Researcher: The target is a DUF2188 domain-containing protein from candidate-phyla bacteria.

Target sequence: MSNYHVMKRSDGGWEDKREHADRAARVYENQKEAITGAEQHAHNSGGGEVKIHRSDNNQIREAYTIPPAKDPFPPKG

Starting minibinder sequence: MSREELLRRVIREAAENFLRYMGGSGGPFLFKEWVKSYARKYYGDRLSEADVREIAARVDALYDEYLKNETESKPRFIDFVIDRVR

Predicted complex (target, then binder):
């Protein structure tokens, strides 16, 4: 289970970063891509929260829980 | 019903199903994958793969609109989707 932060970078890009990691998981051109990438990373890491930081002051604006990377569609019928 | 009505219905049903199943968890990536899977599973005999791509594109466009809203009272994305595709 891993939490991911989505943050604006000083160079103007965006990143997602695993909580407690020393480097970004991935760098993106825009916020939407970083959010969806962070969700995918959390999903594939066994679930966790995605924590989205404001672009202007880096405070967390939004957070939501991501289930693990099992099939999120209803179980096979 | 028209094709437009069908696509909106599929998105709305998938969103309602997602809320019930996920209890408010999940974000835009998982929702988009869910909607595509839902469409294929329950509407695969009435929708082409081009229709599924259009549904995914509509979900992307809704998220673009959703991200423009910076207010404190911003609804959850899935609730926003249900309201917009009624």
């Amino acid at each position: 289970m891993s939490n991911y932060h989505v943050m604006k970078r000083s160079d103007g890009g965006w990143e997602d970063k695993r909580e407690h990691a020393d480097r970004a998981a991935r760098v993106y051109e825009n916020q939407k891509e970083a959010i969806t990438g962070a969700e995918q990373h959390a999903h594939n890491s066994g679930g966790g929260e995605v924590k989205i930081h404001r672009s202007d002051n880096n405070q967390i604006r939004e957070a939501y829980t991501i289930p693990p990377a099992k099939d999120p569609f209803p179980p096979k019928g | 019903m028209s094709r437009e009505e069908l696509l909106r219905r599929v998105i709305r049903e998938a969103a309602e199903n997602f809320l019930r199943y996920m209890g408010g968890s999940g974000g835009p990536f998982l929702f988009k994958e869910w909607v595509k899977s839902y469409a294929r599973k329950y509407y695969g005999d009435r929708l082409s793969e081009a229709d599924v791509r259009e549904i995914a594109a509509r979900v992307d466009a809704l998220y673009d609109e959703y991200l423009k809203n910076e207010t404190e009272s911003k609804p959850r994305f899935i609730d926003f989707v249900i309201d917009r595709v009624r």

Modeller: All structures and binding changes here are computational predictions, with no measurement to confirm them.

Researcher: The first trial is Leu30Trp, in the binder's second helix. The leucine rests against target Pro67, and its backbone hydrogen-bonds to target Glu39. What happens?

Modeller: The mutation is predicted to be neutral, so the starting design remains the baseline. Tryptophan keeps the hydrogen bond and trades Pro67 for target Glu39, His43, Ile66 and Pro72. There seems to be room for a large ring, but no clear reward.

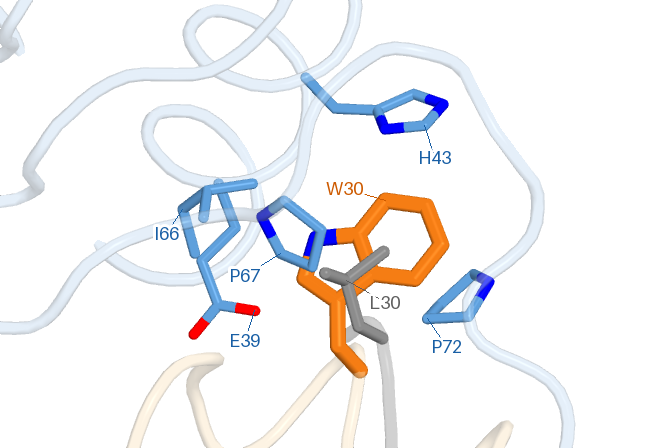
Leu30Trp, with the old side chain in gray, the new one in orange, and target Glu39, His43, Ile66, Pro67 and Pro72 in blue. Throughout, dashed lines are the polar contacts of just the one model drawn; the description keeps to bonds found in a majority of the models.

Researcher: What about Gly27Ala? This loop glycine makes a backbone hydrogen bond to target Glu39.

Modeller: It performs about the same in silico and is not kept. Alanine has no steady target contact. Binder Glu33 gains contact with target Pro72, but binder Met22, Phe29 and Leu30 each lose an interaction.

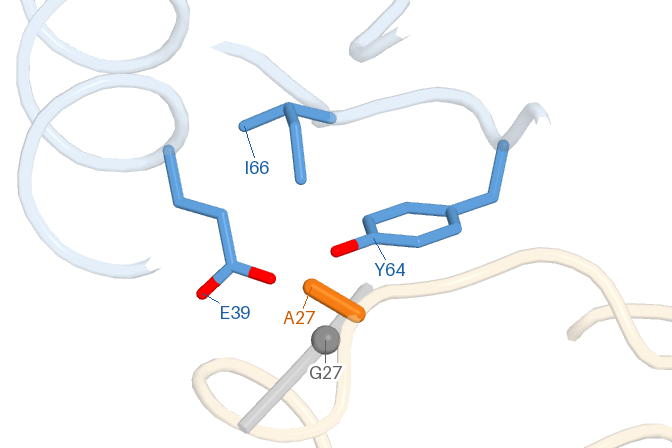
Gly27Ala beside target Glu39, Tyr64 and Ile66.

Researcher: Next come Phe29Tyr and Tyr63Lys. Phe29 lies against target Thr36, Glu39 and Gln40, and Tyr63 against target Lys32.

Modeller: The pair underperforms the baseline in silico and is dropped. The variant cannot be placed on the target with confidence. A new lysine might repel target Lys32, but the two mutations' effects cannot be separated.

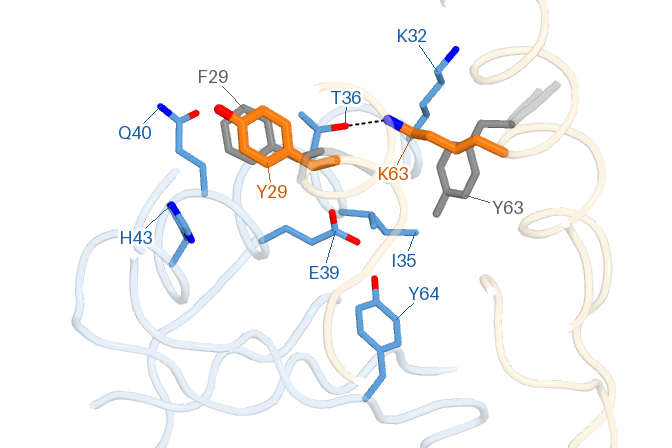
Phe29Tyr and Tyr63Lys, with target residues including Lys32, Thr36, Glu39 and Gln40.

Researcher: And Pro28Val with Glu33Arg? The proline touches target Glu39, while the glutamate has no consistent partner.

Modeller: This variant is expected to be a stronger binder and becomes the baseline. Val28 hydrogen-bonds through its backbone to target Glu39, while binder Leu30 loses its bond there. Arg33 only grazes target His43, and binder Glu70 adds a backbone hydrogen bond to target Arg61. Unlike proline, valine has a backbone NH to offer a carboxylate, which may help, though neither mutation can be credited alone.

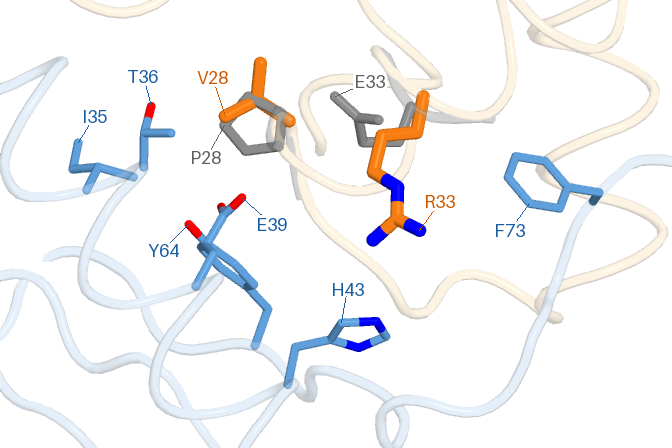
Pro28Val and Glu33Arg, with target residues including Glu39, His43 and Phe73.

Researcher: How do Lys41Pro and Leu67Val fare? Lys41 hydrogen-bonds to the backbone of target Pro74 and Pro75 and touches Lys76. Leu67 sits against target Lys32 and Ile35.

Modeller: Together they are predicted to be strongly deleterious, and the baseline stands. No reliable bound arrangement emerges. Proline could disrupt the second helix, and the shorter, branched valine could fit poorly in the third.

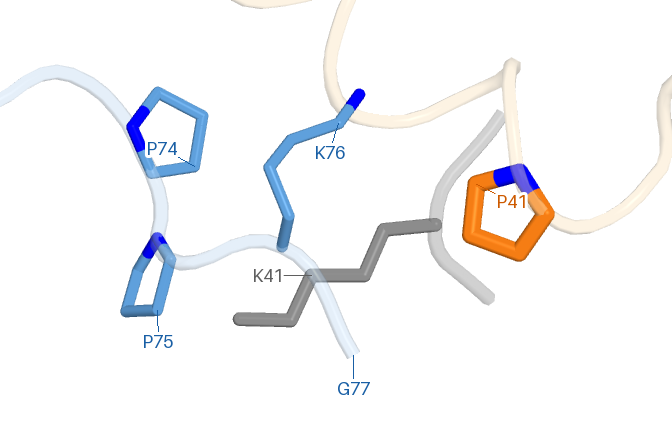
Lys41Pro near target Pro74, Pro75, Lys76 and Gly77.

Researcher: Take Leu30Ile with Glu70Pro. Leu30 now touches target His43 and Pro67, and Glu70 has a salt bridge and a backbone hydrogen bond with target Arg61.

Modeller: A weaker binder is expected, so neither is kept. Ile30 retains only His43, and Pro70 has no steady contact, although binder Asp60 gains a backbone hydrogen bond to target Lys32. Losing the charge pair is a plausible cost, but the isoleucine may contribute.

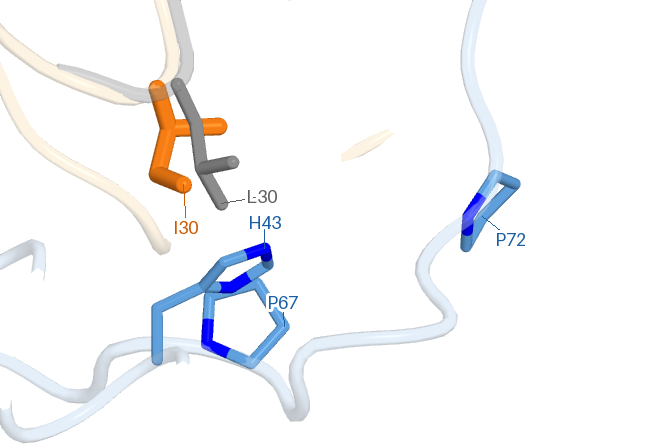
Leu30Ile with target His43, Pro67 and Pro72.

Researcher: What does Tyr38Phe do? The tyrosine lies against target Pro74.

Modeller: It outperforms the baseline in silico and is carried forward. Phenylalanine touches the same proline, so the contacts do not explain the gain. Perhaps a ring without a hydroxyl better suits this nonpolar neighbor.

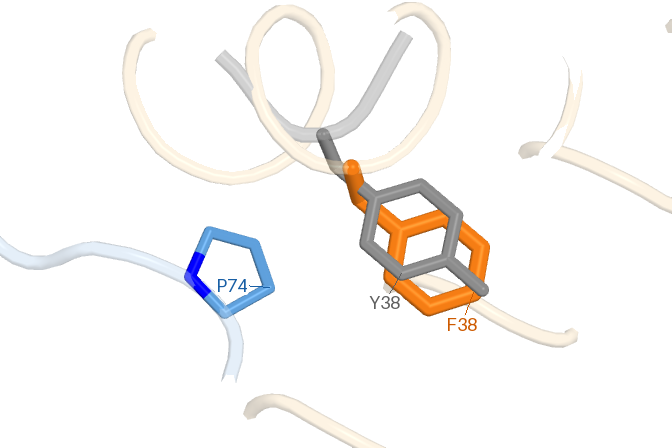
Tyr38Phe beside target Pro74.

Researcher: Now Lys41Tyr with Asp64Glu. Lys41 bonds to the backbone of target Pro74 and touches Lys76, while Asp64 forms a salt bridge with target Lys32.

Modeller: The combination is predicted to be deleterious and is set aside. Glu64 preserves the salt bridge, and Tyr41 still touches Lys76 but lacks the hydrogen bond. That loss may matter, though the longer acid could also carry a cost.

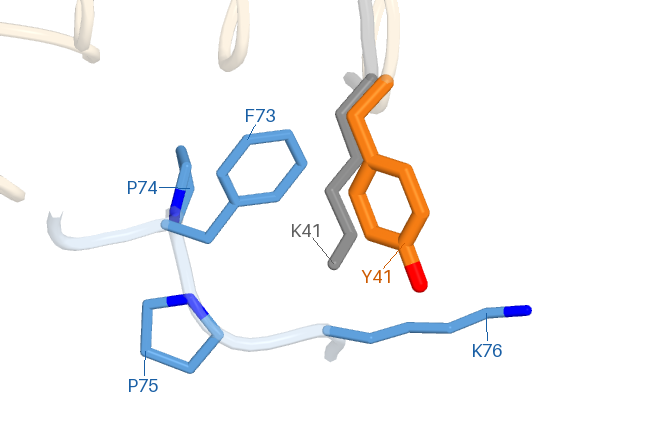
Lys41Tyr with target Phe73, Pro74, Pro75 and Lys76.

Researcher: What about Gly27Ala together with Glu70Asp? Gly27 now only brushes target Glu39, Tyr64 and Ile66, and Glu70 pairs with target Arg61.

Modeller: This variant underperforms in silico, leaving the baseline unchanged. Both new residues keep those contacts, but binder Ser25 and Gly26 lose their hold on target Thr65, and binder Phe29 leaves target Thr36. Alanine may shift the loop, although it was neutral alone in the starting design, so the shorter acid may share responsibility.

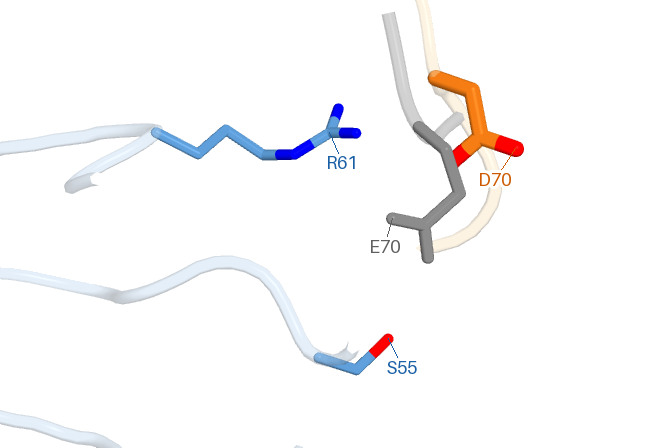
Glu70Asp near target Ser55 and Arg61.

Researcher: Next is Phe29Ala. The ring covers target Thr36, Glu39 and Gln40, and the backbone bonds to Glu39.

Modeller: The mutation is predicted to be beneficial and joins the baseline. Alanine keeps only the backbone hydrogen bond. Binder Ser25 loses its packing against target Thr65, and the binder's own Lys32 comes near target Lys32. None of this explains the gain, but it suggests that the ring is dispensable.

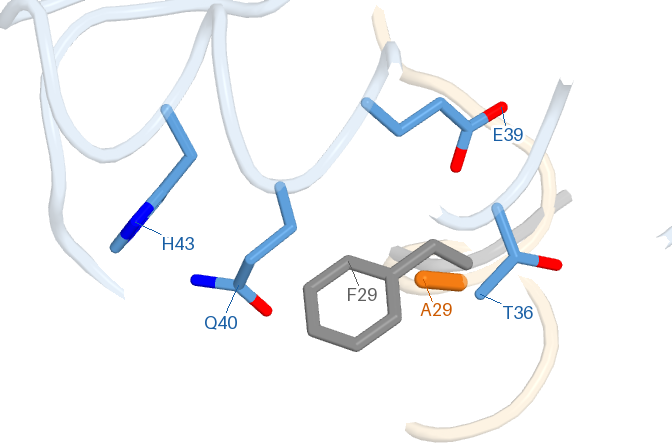
Phe29Ala with target Thr36, Glu39, Gln40 and His43.

Researcher: And Asp60Gln? This aspartate, in the third helix, forms a salt bridge with target Lys32.

Modeller: The variant is expected to be a much weaker binder and is discarded. Its position on the target is uncertain. Glutamine can hydrogen-bond but has no charge, so losing the attraction to the lysine is a likely cause.

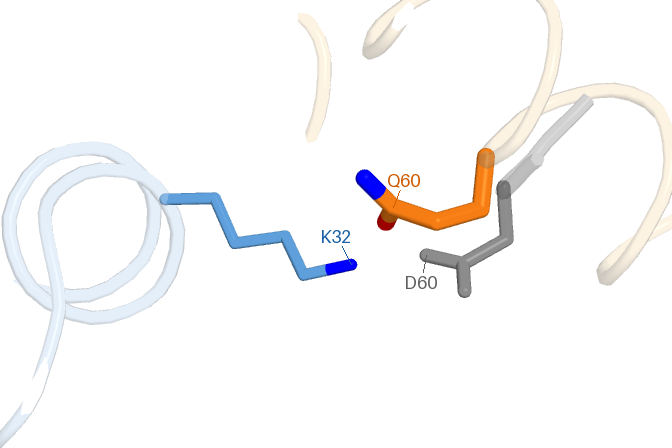
Asp60Gln beside target Lys32.

Researcher: How about Val28Ser with Leu67Val? Val28 has its backbone bond to target Glu39, and Leu67 contacts target Lys32 and Ile35.

Modeller: They underperform by a wide margin in silico, and neither is retained. There is no dependable complex to inspect. Both variants containing Leu67Val fare very poorly, which casts suspicion on it, but each includes another mutation.

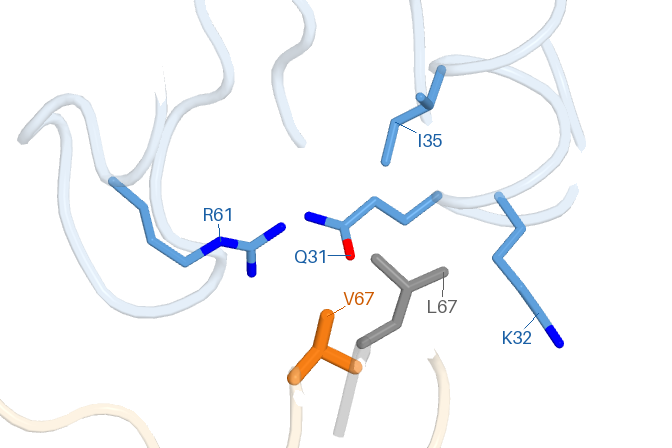
Leu67Val with target Gln31, Lys32, Ile35 and Arg61.

Researcher: Asp60Thr changes the aspartate paired with target Lys32 again. What is the result?

Modeller: It is predicted to be strongly deleterious, so Asp60 stays. No convincing binding geometry appears. Two uncharged replacements of different shape now give the same outcome, which points to the negative charge as the important feature.

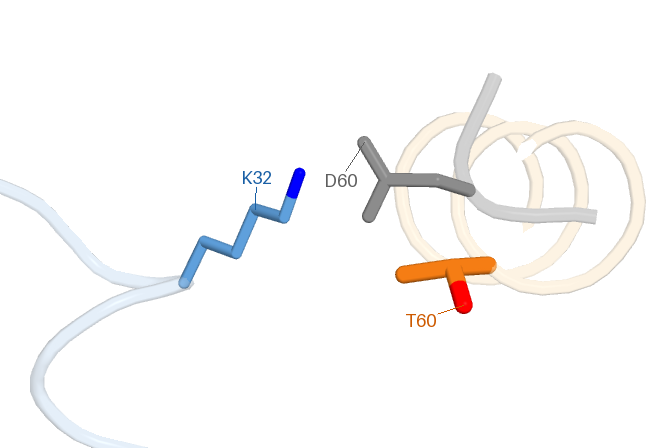
Asp60Thr near target Lys32, with the variant laid onto the earlier design's pose.

Researcher: What of Gly27Ile, at the glycine that lightly touches target Glu39, Tyr64 and Ile66?

Modeller: A far weaker binder is expected, and the glycine remains. The new contacts cannot be assigned reliably. Given the neutral result for alanine alone, this loop may sometimes accommodate a methyl group yet lack the room or flexibility for a bulky, branched side chain.

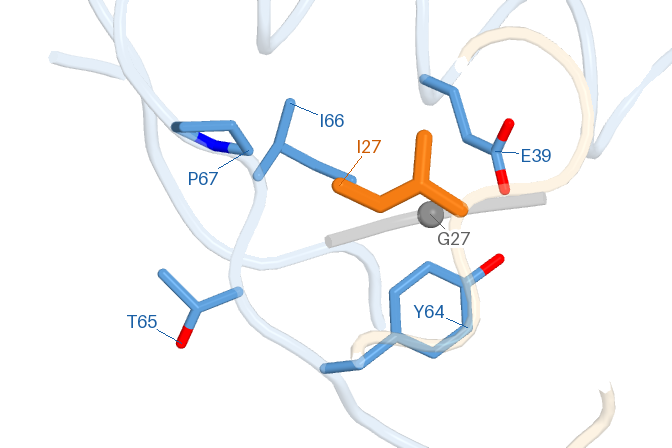
Gly27Ile with target Glu39, Tyr64, Thr65, Ile66 and Pro67.

Researcher: Consider Val28Asn with Tyr42Val. Val28 bonds through its backbone to target Glu39, and Tyr42 has no stable target contact.

Modeller: In silico, the pair greatly underperforms and is rejected. Yet Asn28 keeps that bond, adds one to target Glu62 and touches target Tyr64, while Val42 still has no steady partner. The contacts do not account for the result. Burying a polar amide or weakening the binder's second helix might be responsible.

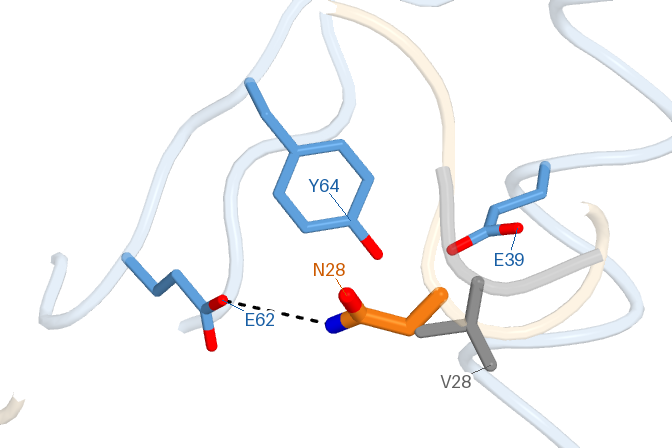
Val28Asn near target Glu39, Glu62 and Tyr64.

Researcher: Next are Ser25Asn and Lys74Gln, both in loops. Ser25 just grazes target Thr65, and Lys74 lies against target Arg61.

Modeller: The pair is predicted to be beneficial and forms the new baseline. Asn25 rests against Thr65 and hydrogen-bonds to its backbone, while Gln74 stays against Arg61. Binder Tyr66 and Leu67 gain backbone hydrogen bonds to that arginine, and binder Glu70 reaches target Arg54, though binder Ser37 leaves target Phe73. The added bonds, the removal of a positive charge beside Arg61, or both may help.

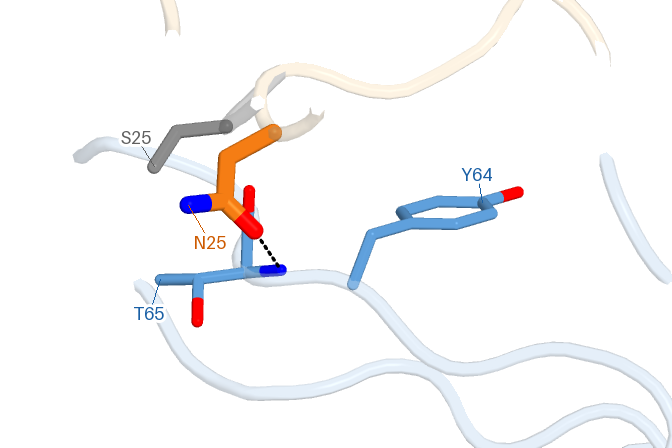
Ser25Asn beside target Tyr64 and Thr65.

Researcher: What happens with Tyr66Asp? The tyrosine touches and hydrogen-bonds to target Glu62, besides its backbone bond to target Arg61.

Modeller: It underperforms severely in silico and is not adopted. Asp66 keeps the backbone bond but puts a negative charge beside Glu62. Binder Asn25 and Lys41 also lose hydrogen bonds, and binder Phe38 leaves target Pro74. Repulsion and the missing ring probably unsettle the wider interface.

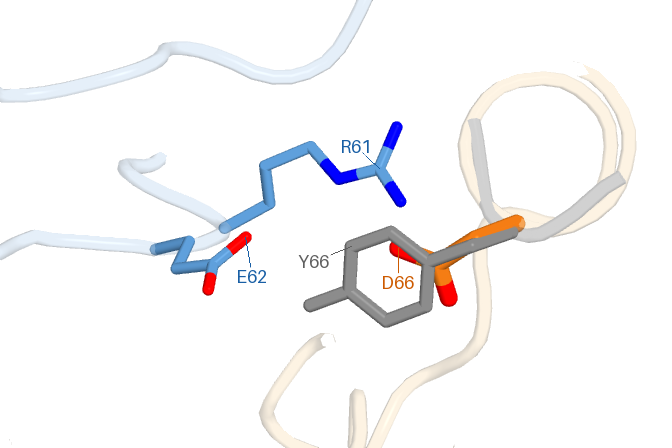
Tyr66Asp with target Arg61 and Glu62.

Researcher: And Leu67Glu? The leucine nestles against target Lys32 and Ile35, with its backbone bonded to target Arg61.

Modeller: This is expected to be a much weaker binder, so the baseline holds. The prediction settles on no trustworthy complex. Despite the nearby lysine, the site probably favors leucine's nonpolar bulk and shape, a reading that also fits the valine variants.

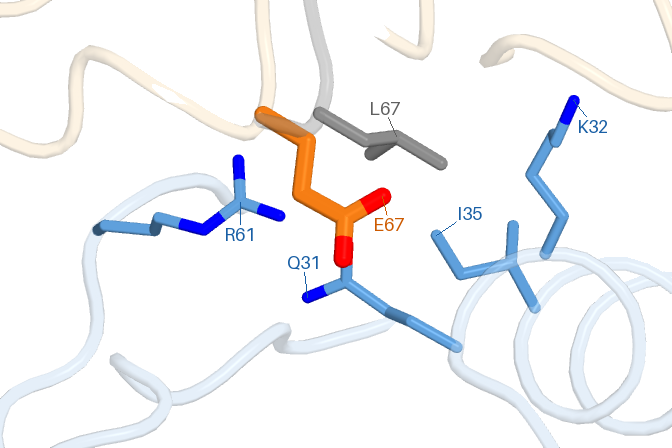
Leu67Glu with target Gln31, Lys32, Ile35 and Arg61.

Researcher: Which design is best overall?

Modeller: The one carrying Ser25Asn, Pro28Val, Phe29Ala, Glu33Arg, Tyr38Phe and Lys74Gln. It far outperforms the starting design in silico, and its interface is predicted with confidence.

Final sequence: MSREELLRRVIREAAENFLRYMGGNGGVALFKRWVKSFARKYYGDRLSEADVREIAARVDALYDEYLKNETESQPRFIDFVIDRVR

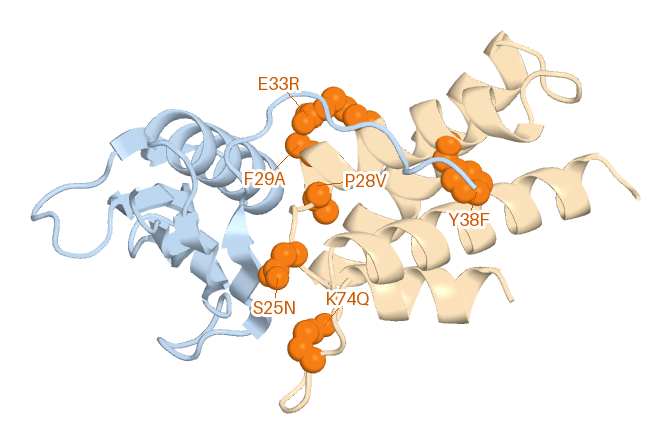
The final complex, with the target in pale blue, the binder in pale orange and side chains that differ from the start as orange spheres.

Researcher: What does this target want from a binder?

Modeller: The predictions favor acids facing the target's basic residues: binder Asp60 and Asp64 at target Lys32, and binder Glu70 at target Arg61. The evidence is clearest for Asp60. Nearby, they favor a leucine at binder position 67, against target Lys32 and Ile35, and a tyrosine at 66, bonded to target Glu62.

Target Glu39 and Thr65 are held largely by the binder's backbone. The favored arrangement there has binder Asn25, glycines at 26 and 27, Val28 and a small alanine at 29. Along the target's proline-rich stretch, Pro72 to Pro75, the best model places the binder's aromatic Tyr21, Trp34 and Phe38, with binder Lys41 bonding to the backbone and binder Arg33 pairing with neighboring target Asp71.

On the binder, the predictions argue against neutralizing position 60, putting an acid at 66 or 67, or adding branched bulk at 27. Less directly, they disfavor proline at 41 or 70 and valine at 67. Extra contacts alone do not reliably improve predicted binding.